Side-chain preferences of a minibinder for a Selenomonadaceae beta-D-galactosidase

The target was beta-D-galactosidase from Selenomonadaceae, with the sequence: MVLGKIKEVSSGFTKFPEAIRKALFFLAEHNFNEMKDGTYPIDGKNSYAILQRYTTRLPESGKPEAHRQYVDIQYMVRGQEELGWCPLNPELIEVAPYDIDKDIVFYERLVPGSSVVLDEGTFAVLYPADVHRPCGSLDGKLAPVTKVVVKIAVDYIK

The starting design was an 88-residue minibinder: MESEAERALRRVLEVLESLSPEERERAFFDPDFQEDLAEGIRERYGEDFARAFIEAEERGLISDPDYDYYREQISFFYSALKELLERR

In silico complex, binder last:
Amino acid sequence: MVLGKIKEVSSGFTKFPEAIRKALFFLAEHNFNEMKDGTYPIDGKNSYAILQRYTTRLPESGKPEAHRQYVDIQYMVRGQEELGWCPLNPELIEVAPYDIDKDIVFYERLVPGSSVVLDEGTFAVLYPADVHRPCGSLDGKLAPVTKVVVKIAVDYIK
Amino acid sequence: MESEAERALRRVLEVLESLSPEERERAFFDPDFQEDLAEGIRERYGEDFARAFIEAEERGLISDPDYDYYREQISFFYSALKELLERR
Repeated sequence: MVLGKIKEVSSGFTKFPEAIRKALFFLAEHNFNEMKDGTYPIDGKNSYAILQRYTTRLPESGKPEAHRQYVDIQYMVRGQEELGWCPLNPELIEVAPYDIDKDIVFYERLVPGSSVVLDEGTFAVLYPADVHRPCGSLDGKLAPVTKVVVKIAVDYIK
Repeated sequence: MESEAERALRRVLEVLESLSPEERERAFFDPDFQEDLAEGIRERYGEDFARAFIEAEERGLISDPDYDYYREQISFFYSALKELLERR
């Protein structure tokens, strides 16, 4: 998992693969507060941005997840949420098997559990080995957020 | 036992689960299709249903694992339904 601030993308991110750099520049260039929820292509189905508005939930109400075919860049446009995290490891217990059509697998809990706060302007790059639990409320306070999730096909990153 | 909000969520999940592979792709990538789905849900199930779904989403009352499978589409429906009800 790589955390960063979008305002610093031009000054320190030369080490990312090109597809990830392109996605970060896409995030920096747009005023998502003025855009409707939906999916916006960056490079067809290989790379696209999902603009979402929702209310955070108690962290325990969600299940940790991972993806196998796509890398996530989770970027907080407005508001804040708790992002739970752990590396993929053999102690994880699947709640349901991997769904190839949705590119998602769910786990019972993080092992070991860590968390970060995604606040306005923060992004997290999540690779397939990054198990994560998004959408968490902070201090039990449910609050509205605007978030963009960029999906980048793993094969496209080569 | 099952609240009106939980019932509204289940109905939205049933619609999403009924989509063909091509329709699922359009529900992700096609704004016109997304709006048509939201209008169809409001027309089929009525405004009281749409408001119950919006309330469940805004209050964070949902802890169903199937919700997490469809989080993006649920967000699109939420935004579209809210806009349709407020457009008047």

All structures and effects on binding described here were computed, and none was measured.

The first mutant of the binder, Y69F+S75N+F76N, ranked far worse than the starting design, which remained the template for further mutation. In the binder's fifth helix, Tyr69 had rested against target Lys102, Ile104 and Phe106, Ser75 had hydrogen-bonded to the backbone of target Arg53, and Phe76 had covered target Asp37, Gly38 and Ile50. The mutant could not be placed reliably on the target, and no single mutation could be blamed.

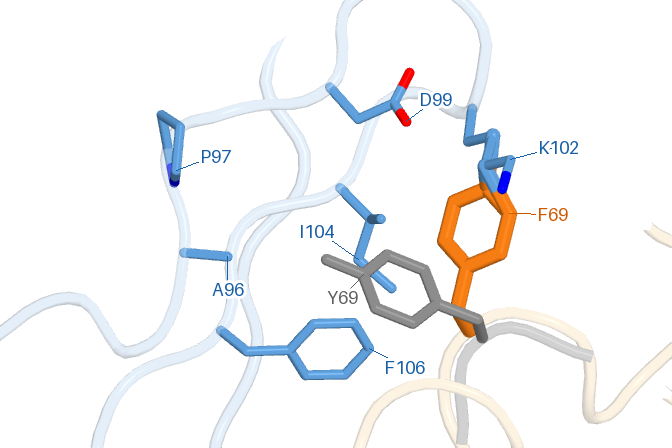
Y69F is shown near target Lys102, Ile104 and Phe106, with the old side chain in gray, the new one in orange and target residues in blue. Here and below, any dashes link polar atoms that lie close in one sampled model; the description keeps to bonds found in a majority of the models.

R71P+E72Y+S79Q was far inferior to the template by the score. It removed binder Arg71, which formed a salt bridge with target Glu65, along with Glu72, which lay against target Ile50, and Ser79, which hydrogen-bonded to target Asp37. Proline may also have distorted the fifth helix, but no dependable model of the complex emerged.

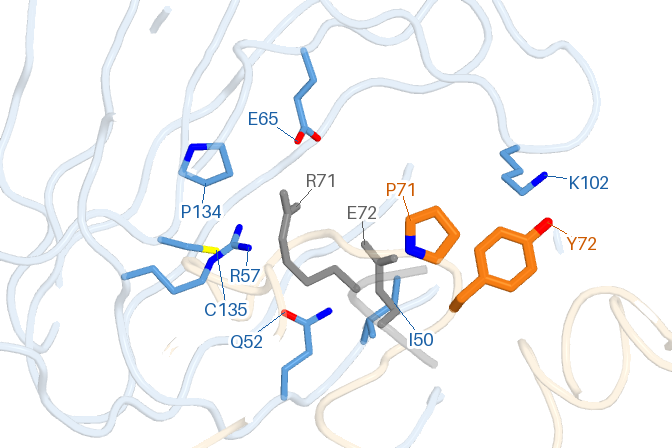
R71P+E72Y is overlaid on the template's pose near target Ile50, Gln52, Arg57 and Glu65.

With F29W, predicted binding was stronger, and this mutant became the template. Phe29, in the binder's second helix, had contacted target Thr39, Lys45 and Tyr48. Tryptophan kept these partners and also reached target Pro41, suggesting that its larger ring system covered the patch more fully.

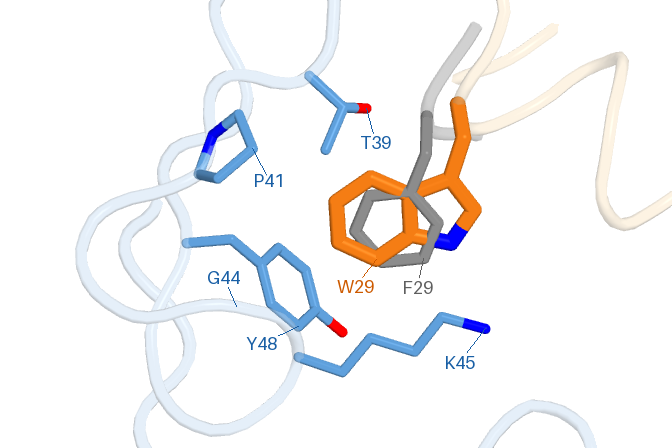
F29W is shown with target Thr39, Pro41, Lys45 and Tyr48.

F28V ranked worse and was set aside. At this neighboring binder position, valine preserved the backbone hydrogen bond and packing with target Thr39 but lost the phenylalanine's contacts with target Tyr48 and Ile50. It was probably too short to reach these hydrophobic strand residues.

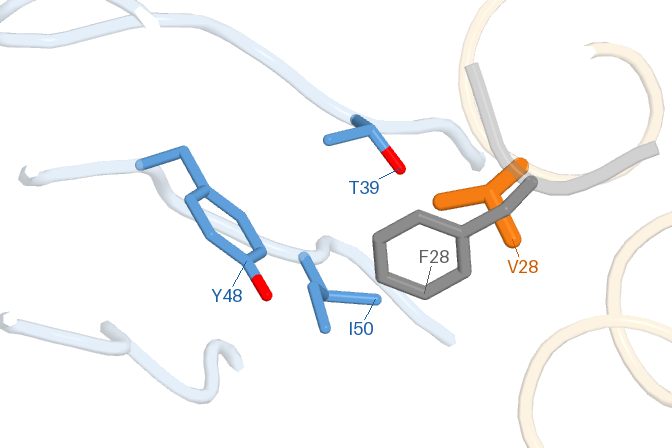
F28V is shown with target Thr39, Tyr48 and Ile50.

I62R was superior by the score and was carried forward. In a binder loop, Ile62 had only grazed target Arg57, whereas arginine lightly touched target Tyr54 as well. Elsewhere, packing was lost between binder Tyr67 and target Arg57, and between binder Arg71 and target Cys135. These changes did not explain the gain.

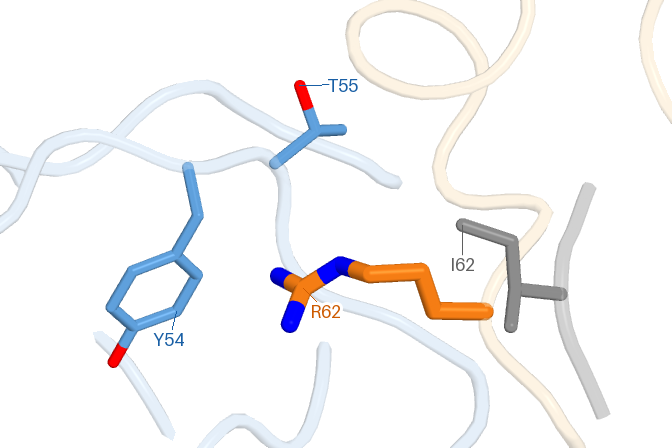
I62R is shown beside target Tyr54 and Thr55.

Predicted binding was weaker for F28I, so the template kept Phe28. Like valine, isoleucine held on to target Thr39 but lost target Tyr48 and Ile50, suggesting that hydrophobicity without the ring's reach was insufficient. Binder Arg62 meanwhile gained a hydrogen bond to the backbone of target Thr55 and approached the like charge of target Arg57.

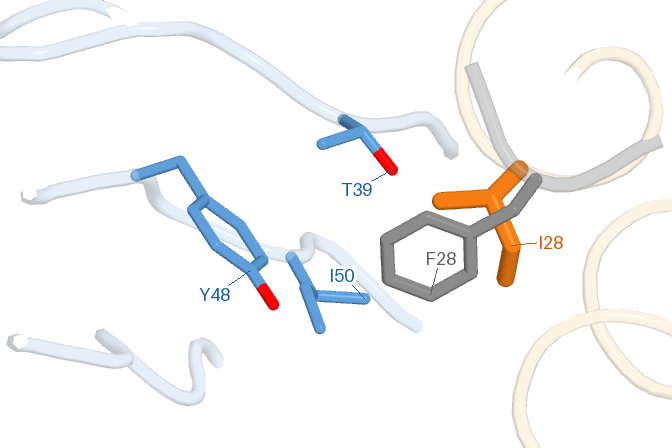
F28I is shown with target Thr39, Tyr48 and Ile50.

R42L+E57L+P65L+Q73H ranked better and became the template. Pro65, in the binder's fifth helix, had scarcely met target Lys63, while leucine packed against both that residue and target Phe106. Binder positions 42 and 73 had no persistent target contact before or after. Binder position 57 lost its backbone hydrogen bond to target Thr55, whose backbone now bonded to binder Arg62. The added nonpolar packing at position 65 was a plausible cause, although it was not tested alone.

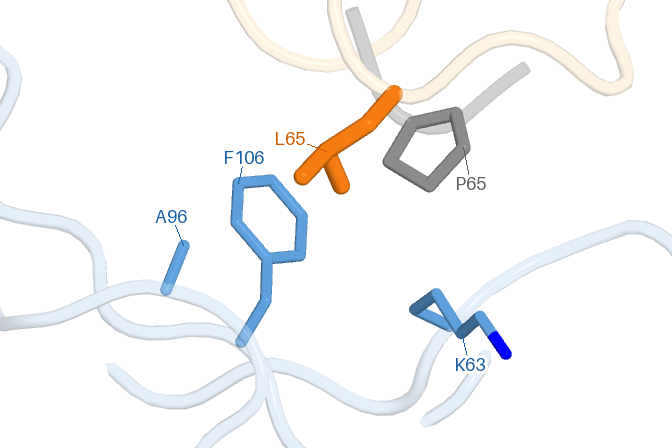
P65L is shown with target Lys63, Ala96 and Phe106.

F76S proved inferior by the score and was discarded. Binder Phe76 had lain across target Asp37, Gly38 and Ile50, whereas serine only skimmed the first two. The small polar side chain presumably left target Ile50 less well buried.

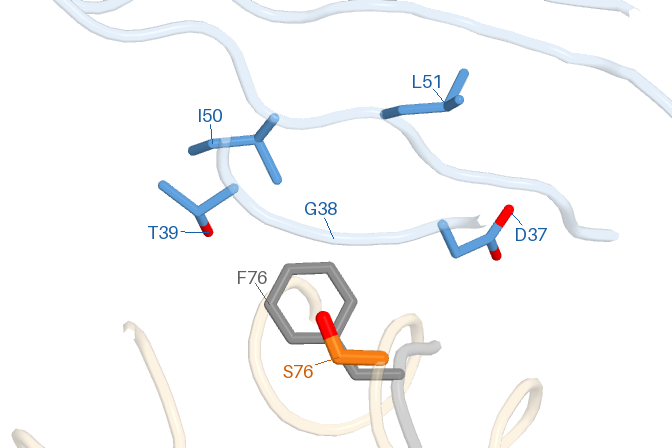
F76S is shown with target Asp37, Gly38 and Ile50.

E72D left the ranking essentially unchanged and was not adopted. Like binder Glu72, aspartate contacted target Ile50, and it added a hydrogen bond to target Gln52. The shorter acid appeared to be tolerated, but the extra bond brought no evident benefit.

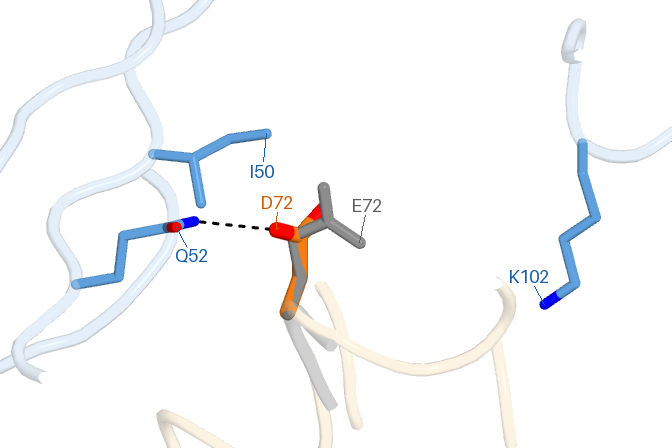
E72D is shown with target Ile50, Gln52 and Lys102.

R59Q ranked about level with the template, which was retained. Both side chains at this position in the binder's fourth helix merely brushed target Leu142, so the charge probably mattered little there.

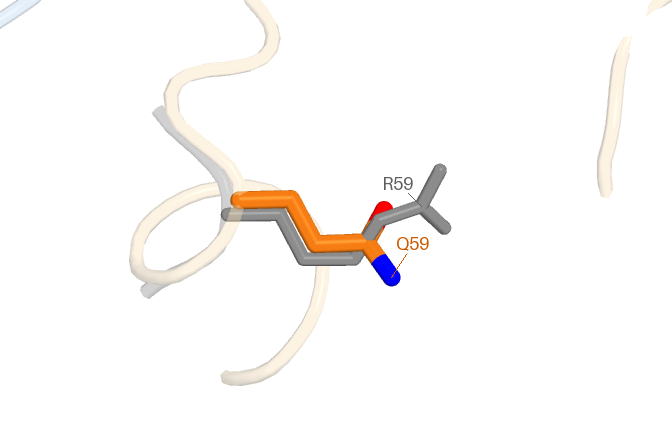
R59Q is shown with no target residue close enough to be drawn.

W29M made predicted binding far weaker and was rejected. Methionine retained target Thr39 but gave up the tryptophan's contacts with target Pro41, Lys45 and Tyr48, and binder Phe28 also stopped packing against target Thr39. Together with F29W, this implied that the patch favored a broad aromatic surface over a slender, flexible chain.

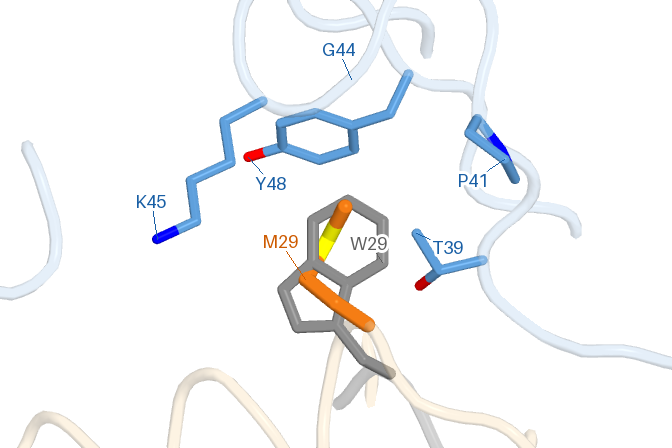
W29M is shown with target Thr39, Pro41, Lys45 and Tyr48.

F28L+L57P+H73N+Y78F ranked far worse, leaving the template unchanged. Binder Leu28 still met target Thr39 and Tyr48 but lost target Ile50 and the backbone hydrogen bond to Thr39. Binder Pro57 gained backbone hydrogen bonding with target Thr55 as binder Arg62 lost its bond there, while binder positions 73 and 78 made little or no contact. The loss at position 28 echoed the valine and isoleucine mutants, though proline in the fourth helix may also have contributed.

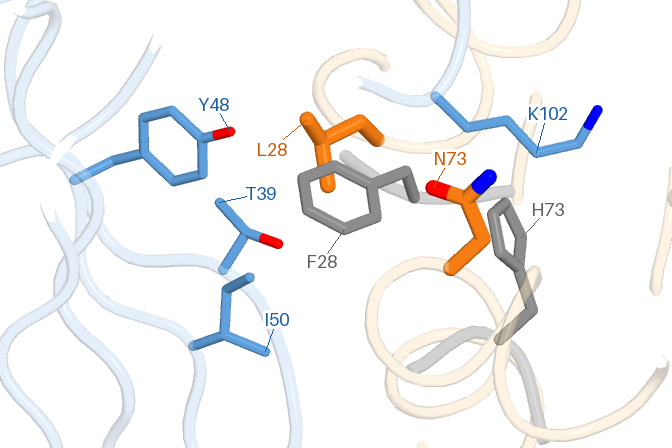
F28L+H73N is shown with target Thr39, Tyr48, Ile50 and Lys102.

By the score, D68F+R71P+E72Y was far inferior, and it was dropped. The salt bridges from binder Asp68 to target Arg57 and from binder Arg71 to target Glu65 disappeared, as did the packing of binder Leu65. New contacts, including binder Phe68 with target Val95 and binder Tyr72 with target Gln52, apparently could not compensate.

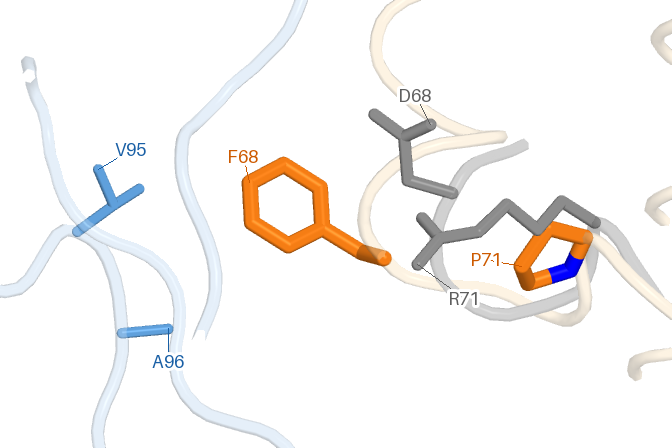
D68F+R71P is shown near target Val95 and Ala96, with the template overlaid on the mutant's pose.

A5L+F49W+D66R gave stronger predicted binding and became the template. None of these positions, in the binder's first, fourth and fifth helices, held a lasting target contact before or after mutation. Binder Tyr78 came to rest against target Arg53, and binder Ser75 lost its hydrogen bond to target Asp37. The contacts offered no clear explanation, and the effect may have been indirect.

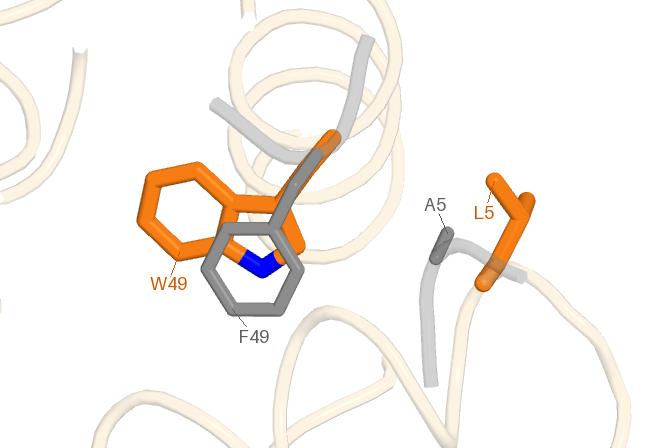
A5L+F49W is shown with no target residue near enough to appear.

R59I+L65Y+E72Y ranked far worse and was not kept. Binder Ile59 lost a marginal contact with target Leu142, while Tyr65 extended to target Gly62 and Val95, and Tyr72 to target Gln52 and Val149. The binder shifted, however, and its Phe28 lost both target Ile50 and the hydrogen bond to target Thr39. The bulkier side chains may have won local contacts by displacing the wider interface.

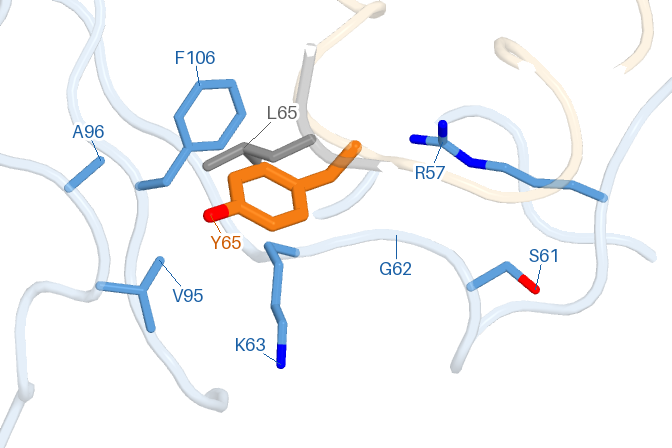
L65Y is shown with target Gly62, Lys63, Val95 and Phe106.

For E25W+F28S+G60E, predicted binding was far weaker, and the template stood. The mutations removed the salt bridge from binder Glu25 to target Lys45 and the ring of binder Phe28, and replaced a loop glycine lying near target Thr56, Arg57 and Leu142. Any of these could have mattered, and the modelled complex was too uncertain to interpret.

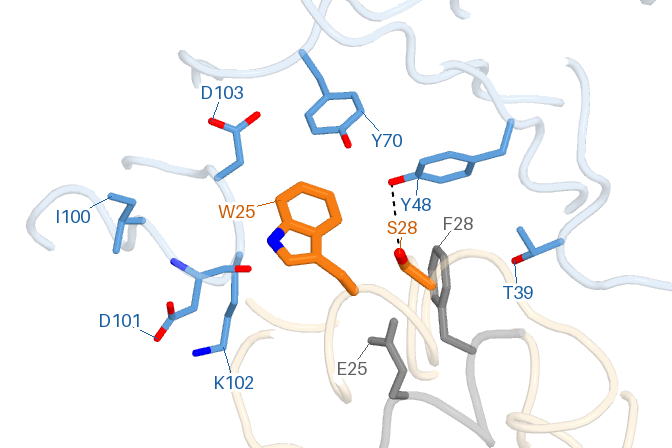
E25W+F28S is shown with target Thr39, Tyr48, Ile100 and Lys102.

W29R+S75N+F76N was far inferior by the score and was likewise rejected. Of the tryptophan's partners, binder Arg29 kept only target Thr39, and binder Asn76 no longer reached target Ile50. Binder Asn75 hydrogen-bonded to target Gln52 in place of the backbone of target Arg53, and the salt bridge of binder Glu25 was lost. The outcome was consistent with the cost of removing either aromatic side chain alone.

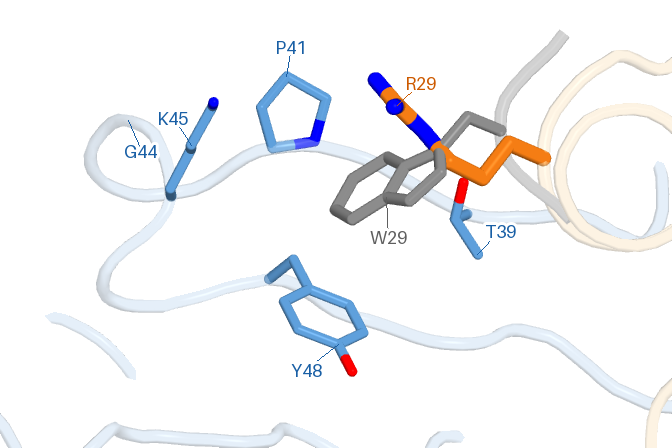
W29R is shown with target Thr39, Pro41, Lys45 and Tyr48.

The best design carried A5L+F29W+R42L+F49W+E57L+I62R+P65L+D66R+Q73H. It ranked far better than the starting design, and its interface was predicted with confidence. Its sequence was: MESELERALRRVLEVLESLSPEERERAFWDPDFQEDLAEGILERYGEDWARAFIEALERGLRSDLRYDYYREHISFFYSALKELLERR

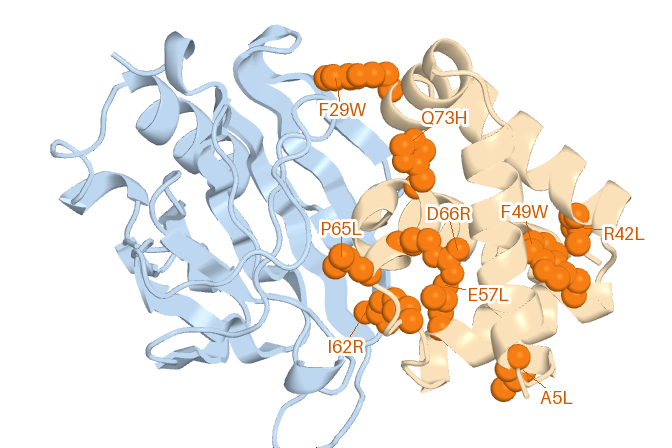
The final complex is shown with the target in pale blue, the binder in pale orange and the side chains that differ from the start as orange spheres.

Overall, the predictions favored large aromatic side chains over the target's strands around Thr39, Tyr48 and Ile50. Single mutations in the binder gave the clearest evidence: position 29 preferred tryptophan to phenylalanine or methionine, position 28 preferred phenylalanine to valine or isoleucine, and position 76 preferred phenylalanine to serine. Binder position 62 favored arginine over isoleucine for unclear reasons, position 72 accepted either acid, and position 59 tolerated glutamine.

With less certainty, because they were changed only in combination, the predictions favored binder Leu65 and Tyr69 against target Phe106, and binder Ser75 and Ser79 as small hydrogen-bonding partners for target Arg53 and Asp37. The same held for the salt bridges from binder Glu25, Asp68 and Arg71 to target Lys45, Arg57 and Glu65, respectively. The changes to avoid were loss of the aromatic rings at binder positions 28, 29 and 76 and, more tentatively, proline at 57 or 71 and tyrosine at 72, which appeared only in combinations that ranked far worse.